Interviewer: What is the target, and where does the binder sit on it?

Designer: It is a putative restriction endonuclease domain-containing protein from Bacteroidota. The site combines an exposed strand, a largely hydrophobic patch beside it and a neighbouring helix. All the structures and binding outcomes we discuss are computed, not measured.

Interviewer: The target sequence is: MTSLTGNIQEQELTPYEIERNKPMPSLNHSAIQTNLVTFLNYHYRKQYTILSEIEIIMPEKPDAVPDIAIYPKIKLDFFEDKLAMTEMPLTAIEIGSPSQSDNFIVRKINRYFDAGVKSCWFVMPSFQAISVYSAKGKYQFFSSDMTLMDNTTGIQLPLNEIFSE

The starting design, a 71-residue minibinder, is: QEETLDITLRSSGGSIYRLELGPGENGGVIVVFEPTDDDDDDDDDDEDYEEAYEEAARYVRRFRRRRRRRR

Predicted structure:
């Protein structure tokens, strides 16, 4: 073994990416996801449980890992952890990135609605916009300095909190 | 300002899609894709989706909020 640092390989997908069935997030994706989780948890954690990167067991394979999932408040059991959720969230949030096409993300959203999710957000970093879906093929588009409204949860989110910096 | 528009779009595969655009909350735009007779699934949505997004942004500029006039 030459050195532990010499074993790092920049190839196709890492074992972790293969297990998650998606590539690692980009800089912009990661920054936006951090801002979203920060805002949502700071303002809404008494009403909802905000989860990042949780696996959801879907009625039809493959299972899903939304960037952010919003559940009714969950009481955690630190002695009996869950590796994946069998209940659908109220809201699933997907953030676009250069490594995933918009069509692919819309297909994920359609799968969420088929599974019983009540709203979905498609965050579009290149347009600094968010589309809040309430059903397949039906959404409310927000951009610029607007404040997002998701009528399913009552959540309101100023887009400047997400796309600034 | 508060208009509902029906717009016809053509996907890259040649399919015809229709959108209904109308006023949403907080200055946003409600967008509804209308089903077509051909019963195609969402395979062409990547380009239809981007065009729908651009039409929603155009709707915002024309009908929801404009700050073009300064006194």
């Amino acid at each position: 073994m030459t050195s532990l640092t010499g074993n790092i390989q920049e190839q196709e997908l890492t074992p972790y990416e293969i297990e998650r069935n998606k590539p690692m997030p980009s800089l912009n994706h990661s920054a936006i996801q951090t801002n979203l989780v920060t805002f949502l948890n700071y303002h809404y954690r008494k009403q909802y449980t905000i989860l990042s990167e949780i696996e959801i067991i879907m009625p039809e394979k493959p299972d899903a890992v939304p960037d952010i999932a919003i559940y009714p408040k969950i009481k955690l059991d630190f002695f009996e952890d869950k590796l994946a959720m069998t209940e659908m969230p109220l809201t699933a949030i997907e953030i676009g990135s250069p490594s995933q096409s918009d069509n692919f993300i819309v297909r994920k959203i359609n799968r969420y609605f088929d599974a019983g999710v009540k709203s979905c957000w498609f965050v579009m970093p290149s347009f600094q916009a968010i589309s809040v879906y309430s059903a397949k093929g039906k959404y409310q588009f927000f951009s610029s300095d607007m404040t997002l409204m998701d009528n399913t949860t009552g959540i309101q989110l100023p887009l400047n909190e997400i796309f600034s910096e | 300002q508060e208009e509902t528009l029906d717009i016809t779009l053509r996907s890259s595969g040649g399919s015809i899609y229709r959108l209904e655009l109308g006023p949403g909350e907080n200055g946003g735009v409600i967008v509804v894709f209308e089903p077509t007779d051909d019963d195609d699934d969402d395979d062409d949505d990547d380009e239809d989706y981007e065009e729908a997004y651009e039409e929603a942004a155009r709707y915002v500029r024309r009908f929801r909020r404009r700050r073009r006039r300064r006194r």

How do they meet?

Designer: The binder's third strand pairs with the target strand, through backbone hydrogen bonds from Val29, Val31 and Phe33 to target Phe141, Tyr139 and Gly137. Its helix lays Tyr49, Tyr53, Ala56 and Val60 across the adjoining surface. Every residue I number above 100 is the target's, and the rest are the binder's. Each variant is compared with its parent, the best design so far.

Interviewer: Can you tell me whether G28Q improves or worsens binding?

Designer: It is predicted to worsen it greatly. Gly28, in the third strand, just grazes target Phe141, Phe142 and Met146. With glutamine there is no reliable bound arrangement, possibly because a side chain has no room. The starting design remains the parent.

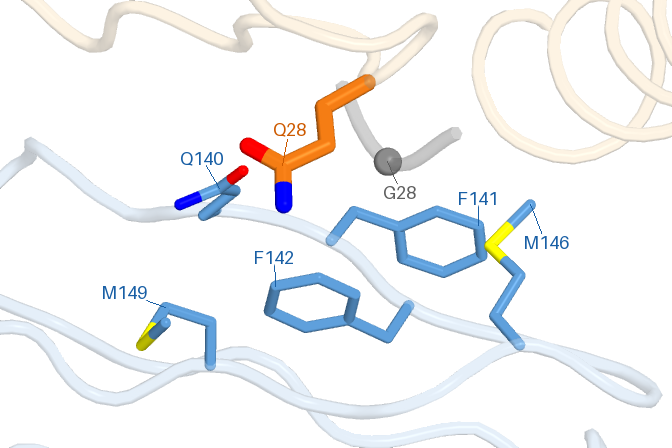
G28Q overlaid on the parent's pose near target Phe141, Phe142 and Met146, with the old residue gray, the new one orange and target residues blue. Throughout, dashed lines are the polar contacts of just the one model drawn; the text counts only contacts that most of the models share.

Interviewer: Tighter or looser binding after G28Q, I30N and Y49L together?

Designer: Much looser, by prediction. In the parent, Ile30 on the strand rests against target Gln140, and Tyr49 on the helix against Val106. The variant cannot be placed with confidence. G28Q does that alone, so we learn little about the other two.

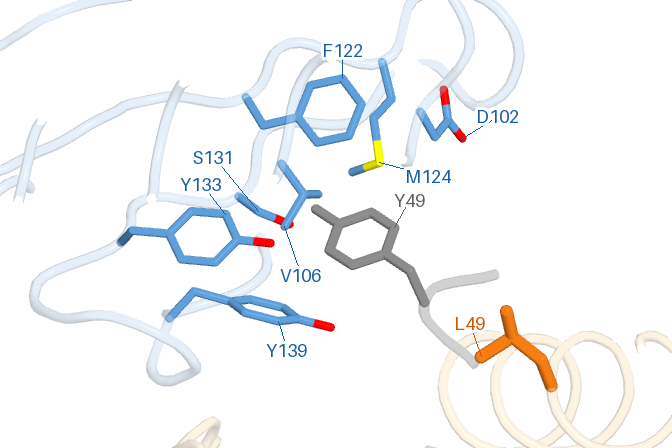
Y49L overlaid on the parent's pose, near target Val106, Tyr133 and Tyr139.

Interviewer: Quick check on E25T: gain, loss, or wash?

Designer: A large predicted loss. Glu25, in the second strand, hydrogen-bonds through its backbone to target Gln140 and lies against Gln140 and Met149. Threonine leaves the binding mode uncertain. Its short, branched side chain may lack the reach to cover those residues.

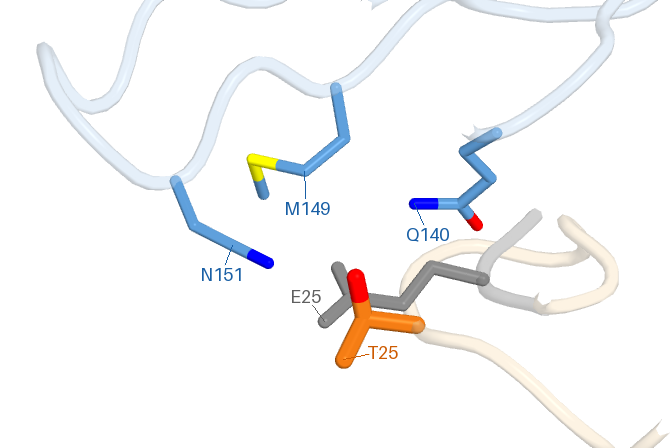
E25T overlaid on the parent's pose, near target Gln140, Met149 and Asn151.

Interviewer: Do G28Q, V32D and A57T improve or worsen binding?

Designer: They worsen it sharply in the prediction, with no convincing complex. The parent's Val32 leans on target Lys138, while Ala57 in the helix brushes Phe141. Aspartate might seem a natural partner for lysine, but with G28Q present neither companion mutation can be judged.

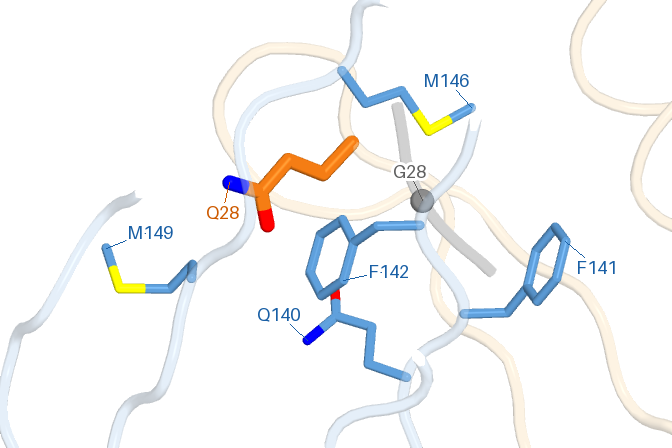
G28Q from this variant overlaid on the parent's pose, near target Phe141, Phe142 and Met146.

Interviewer: Tighter or looser after D43S?

Designer: Neither, really, as modelled. Asp43 sits in an acidic loop and only skims target Asn103 and Arg107, so there is probably little to lose. Serine makes no lasting contact, and although Val60 picks up target Phe141, the parent stays.

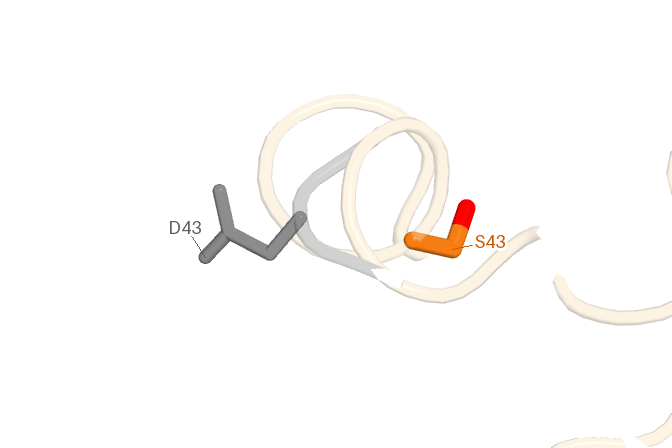
D43S with the parent overlaid on the variant's pose, and no target residue near enough to draw.

Interviewer: And V31E: gain, loss, or wash?

Designer: A heavy computed loss. Val31 lies in the middle of the strand pairing, with both backbone and side chain engaging target Tyr139. Glutamate yields no dependable pose. It favors strands less than valine does, and would probably put a charge against a hydrophobic surface.

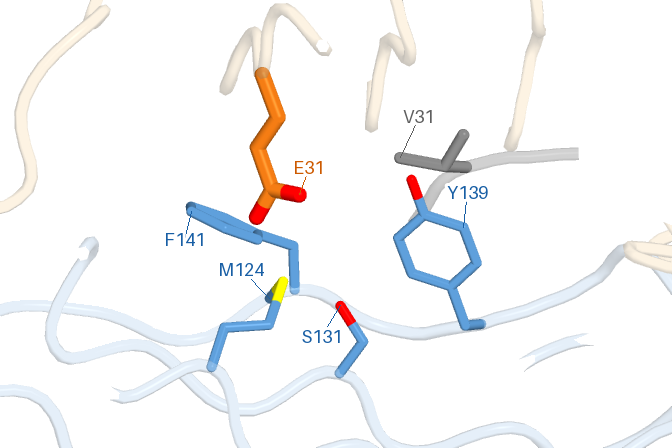
V31E overlaid on the parent's pose, near target Met124, Tyr139 and Phe141.

Interviewer: Does A57V improve or worsen binding?

Designer: It is expected to worsen it greatly. Ala57 makes only light contact with target Phe141, yet with valine the docking becomes uncertain. The position may demand a close match in size, and valine also suits a helix less well.

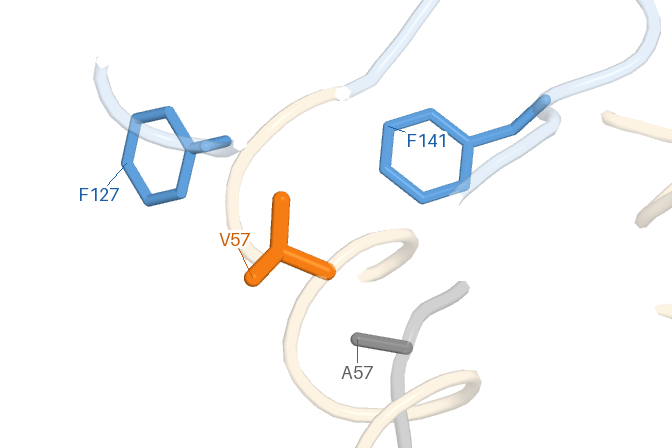
A57V beside target Phe127 and Phe141.

Interviewer: Tighter or looser after E50Q, Y53H and R61A?

Designer: Tighter, the prediction says, and this becomes the parent. All three are in the helix. Tyr53 lies on target Met124, Phe127 and Phe141. Histidine keeps the first two, adds Phe122 and Tyr139, and hydrogen-bonds to Asp102. Glu50 hardly reaches Phe127, whereas glutamine settles against Asp102. Position 61 has no stable contact either way. Elsewhere, the Tyr49 backbone gains a hydrogen bond to target Asn103, and Val60 meets Phe141.

Removing a negative charge near Asp102 while supplying a hydrogen-bond partner is a plausible explanation, but no single mutation can take the credit.

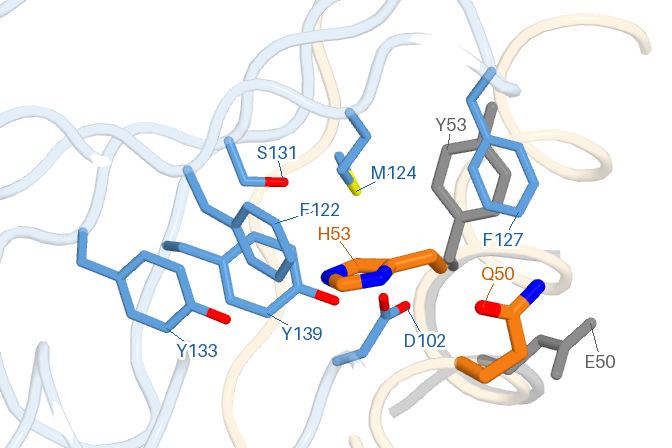
Y53H and E50Q among target Asp102, Phe122, Met124, Phe127 and Tyr139.

Interviewer: Gain, loss, or wash for N26M, Y49L and V60A?

Designer: A large modelled loss. Asn26, in a loop, hydrogen-bonds to the backbone of target Thr147, and methionine trades that for packing against Thr147, Met149 and Gln156. Leu49 keeps Val106 and Tyr139 but loses Tyr133 and the Asn103 bond. Ala60 gives up Phe141 and scarcely reaches Met146. His53 also lets go of Asp102. New hydrogen bonds from Asp46 to the target backbone apparently do not compensate, though this variant cannot show which mutation costs most.

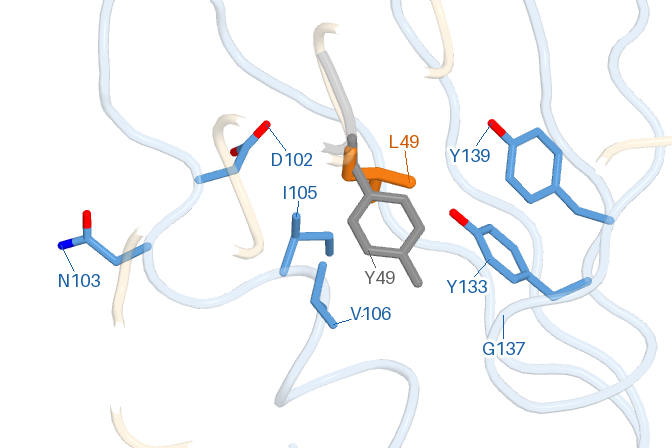
Y49L near target Asn103, Val106, Tyr133 and Tyr139.

Interviewer: On the current parent, does G28Q improve or worsen binding?

Designer: It worsens predicted binding severely. Gly28 still lies at the edge of target Phe141, Phe142 and Met146, and glutamine again gives no trustworthy complex. The helix mutations do not seem to make room for it.

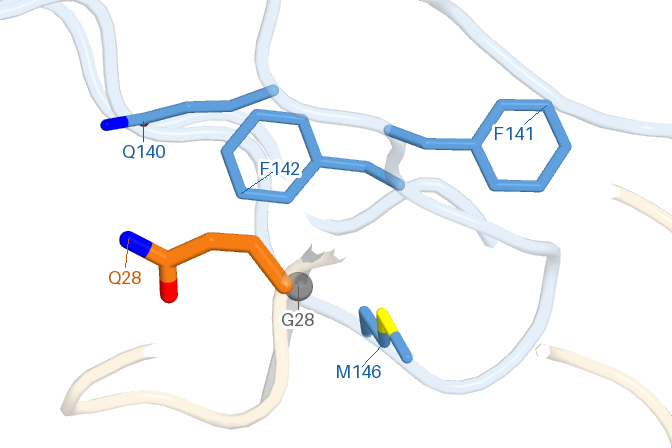
G28Q beside target Gln140, Phe141, Phe142 and Met146.

Interviewer: Tighter or looser with Y49L alone?

Designer: Neither, really; predicted binding is about the same, so Tyr49 stays. Leucine holds target Val106 and Tyr139 and adds Phe122, while dropping Tyr133 and the Asn103 bond. His53 loses Asp102, but Asp45 reaches Val106 and Asp46 bonds to the backbone of Phe104 and Ile105. This suggests that the earlier loss with N26M and V60A requires at least one of them, and that the His53 hydrogen bond can be traded for other contacts.

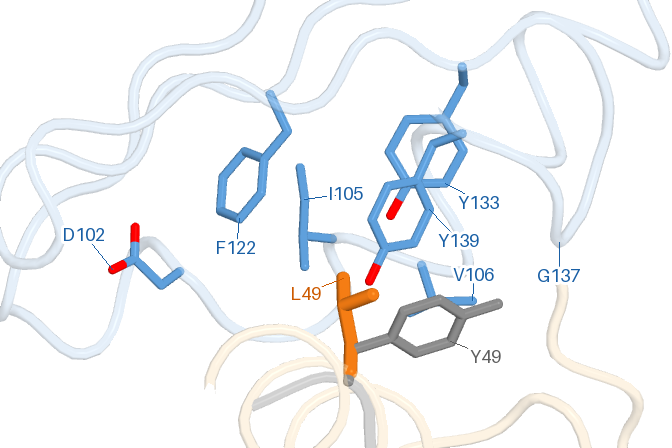
Y49L near target Val106, Phe122, Tyr133 and Tyr139.

Interviewer: Quick check on E34R: gain, loss, or wash?

Designer: A predicted gain, and Arg34 is carried forward. This third-strand position has no persistent target contact as either glutamate or arginine, so its contacts don't explain the result. Reducing the binder's considerable negative charge might help, but that is conjecture.

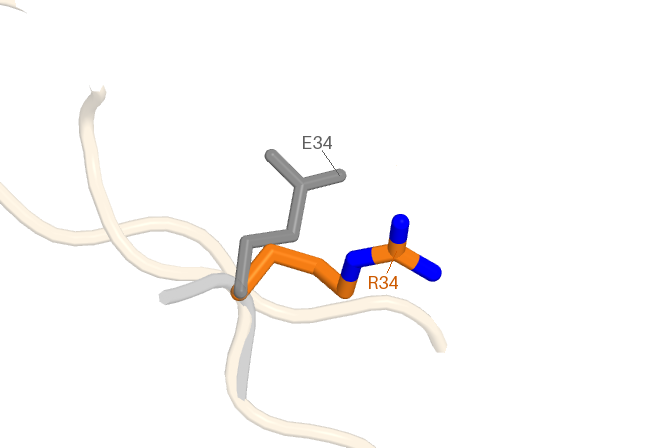
E34R, with no target residue near enough to draw.

Interviewer: With Arg34 in place, does G28Q improve or worsen binding?

Designer: It worsens it by a wide computed margin. Glycine's glancing contacts with target Phe141, Phe142 and Met146 give way to an unresolved pose. A residue that touches so little may matter because it lets the chains come close.

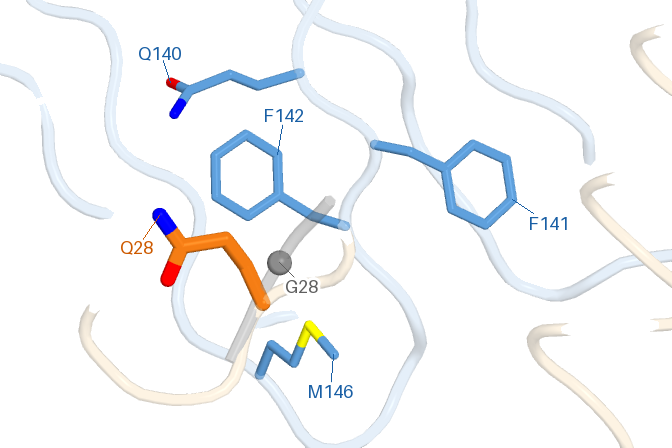
G28Q with target Gln140, Phe141, Phe142 and Met146.

Interviewer: Tighter or looser after A57G?

Designer: Far looser, as predicted. In this parent Ala57 sits against target Phe141, and with glycine no reliable complex emerges. Losing the methyl group probably removes that packing and loosens the helix. Taken with valine's result, alanine looks like the size that fits.

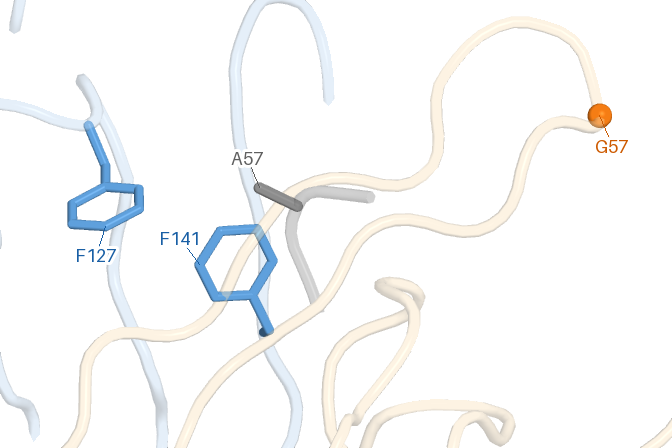
A57G overlaid on the parent's pose, near target Phe127 and Phe141.

Interviewer: Is D6H a gain, a loss, or a wash?

Designer: A loss in the prediction. Position 6 is in the first strand, and neither aspartate nor histidine engages the target steadily. The contacts offer no explanation.

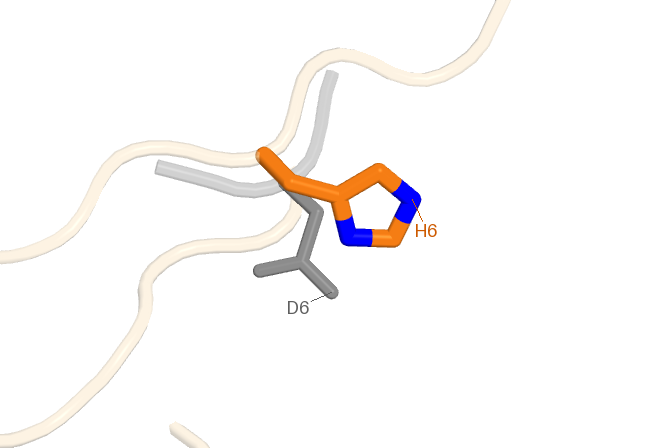
D6H, with no target residue near enough to draw.

Interviewer: Do G28Q, Y49L and A57T improve or worsen binding?

Designer: They are predicted to worsen it greatly. The parent's Tyr49 touches target Asp102, Asn103, Val106, Tyr133 and Tyr139, while Gly28 and Ala57 both border Phe141. The variant has no credible placement. G28Q could account for that alone, so threonine's own effect remains unknown.

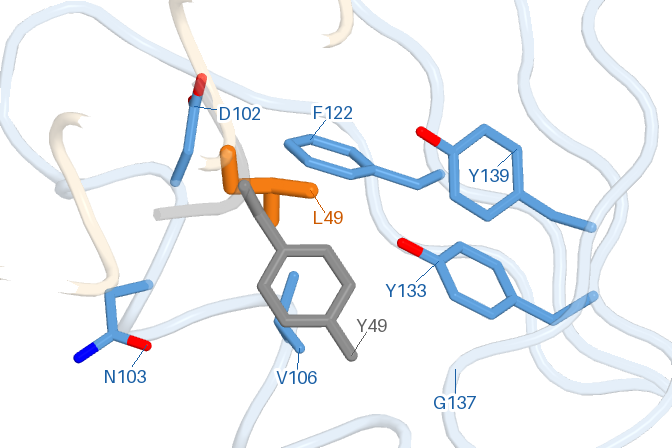
Y49L near target Asp102, Asn103, Val106, Tyr133 and Tyr139.

Interviewer: Tighter or looser after V29K?

Designer: Much looser, as modelled. Val29 pairs backbone to backbone with target Phe141, and lysine leaves the pose in doubt. Lysine has the same backbone groups, so I infer that valine's branched, nonpolar side chain helps hold the strand in shape.

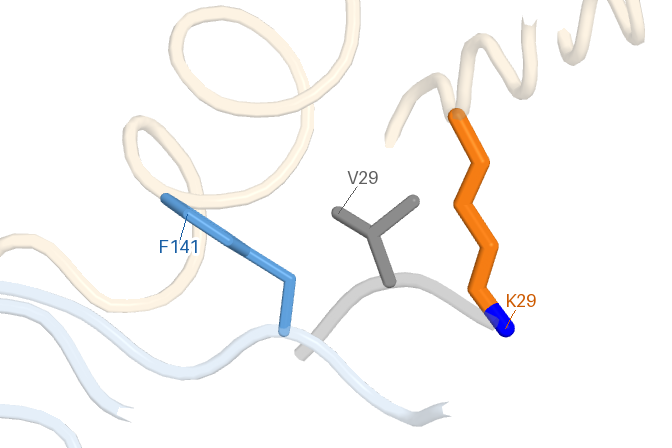
V29K overlaid on the parent's pose, beside target Phe141.

Interviewer: Gain, loss, or wash for E25T, F33A and H53E?

Designer: A large predicted loss, without a dependable complex. In the parent, Glu25 hydrogen-bonds to target Gln140 and Asn151, Phe33 pairs with and covers Gly137, and His53 bonds to Asp102 amid hydrophobic residues. Alanine would cover less, and glutamate might repel Asp102. But E25T alone is very damaging in the starting design, so the blame cannot be divided.

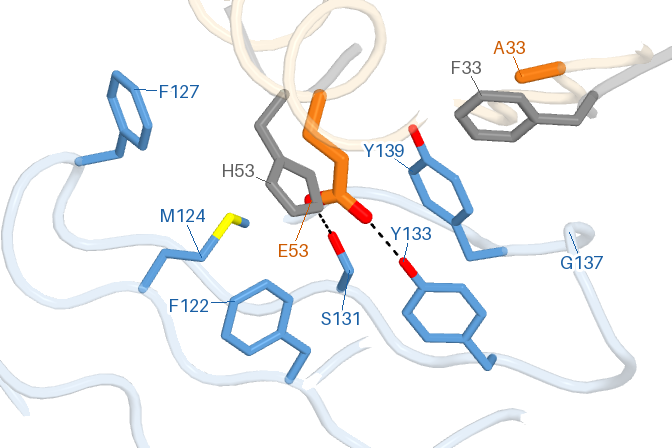
H53E and F33A near target Phe122, Met124, Phe127, Gly137 and Tyr139.

Interviewer: Which design comes out best overall?

Designer: The one carrying E34R, E50Q, Y53H and R61A. It is predicted to bind better than the start, with a confidently modelled interface. Its sequence is: QEETLDITLRSSGGSIYRLELGPGENGGVIVVFRPTDDDDDDDDDDEDYQEAHEEAARYVARFRRRRRRRR

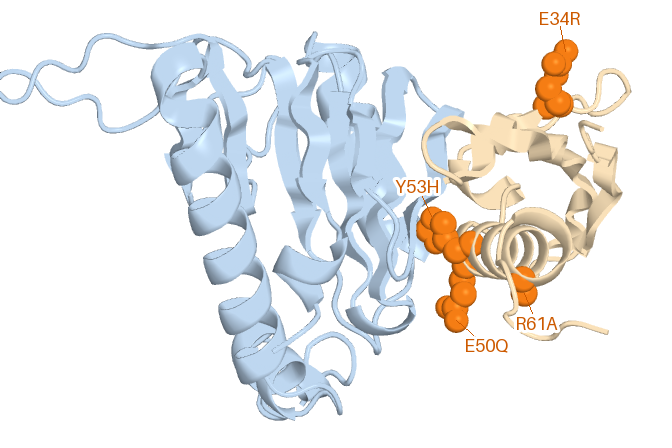
The whole final complex, with the target pale blue, the binder pale orange, and the side chains from E34R, E50Q, Y53H and R61A as orange spheres.

Interviewer: So what does this target want from a binder?

Designer: The predictions favor a strand that pairs with target Phe141, Tyr139 and Gly137 through positions 29, 31 and 33. They prefer valine at 29 and 31, glycine just before at 28, and glutamate's long polar side chain at 25, beside Gln140.

On the helix, they favor a sizeable hydrophobic residue at 49, either tyrosine or leucine, and alanine at 57, which joins Ala56 and Val60 around target Phe141. Gln50 and His53 offer polar partners to Asp102, though their benefit is seen only together with Ala61. In the best design, Asp44 and Asp45 also form salt bridges with target Arg107, and Arg34 is favored without a steady contact.

The predictions argue against glutamine at 28, threonine at 25, lysine at 29, glutamate at 31, and either enlarging or shrinking Ala57. Histidine at 6 is also disfavored, for reasons the contacts leave open. Above all, they favor an intact pairing strand with small residues where the binder closes around target Phe141.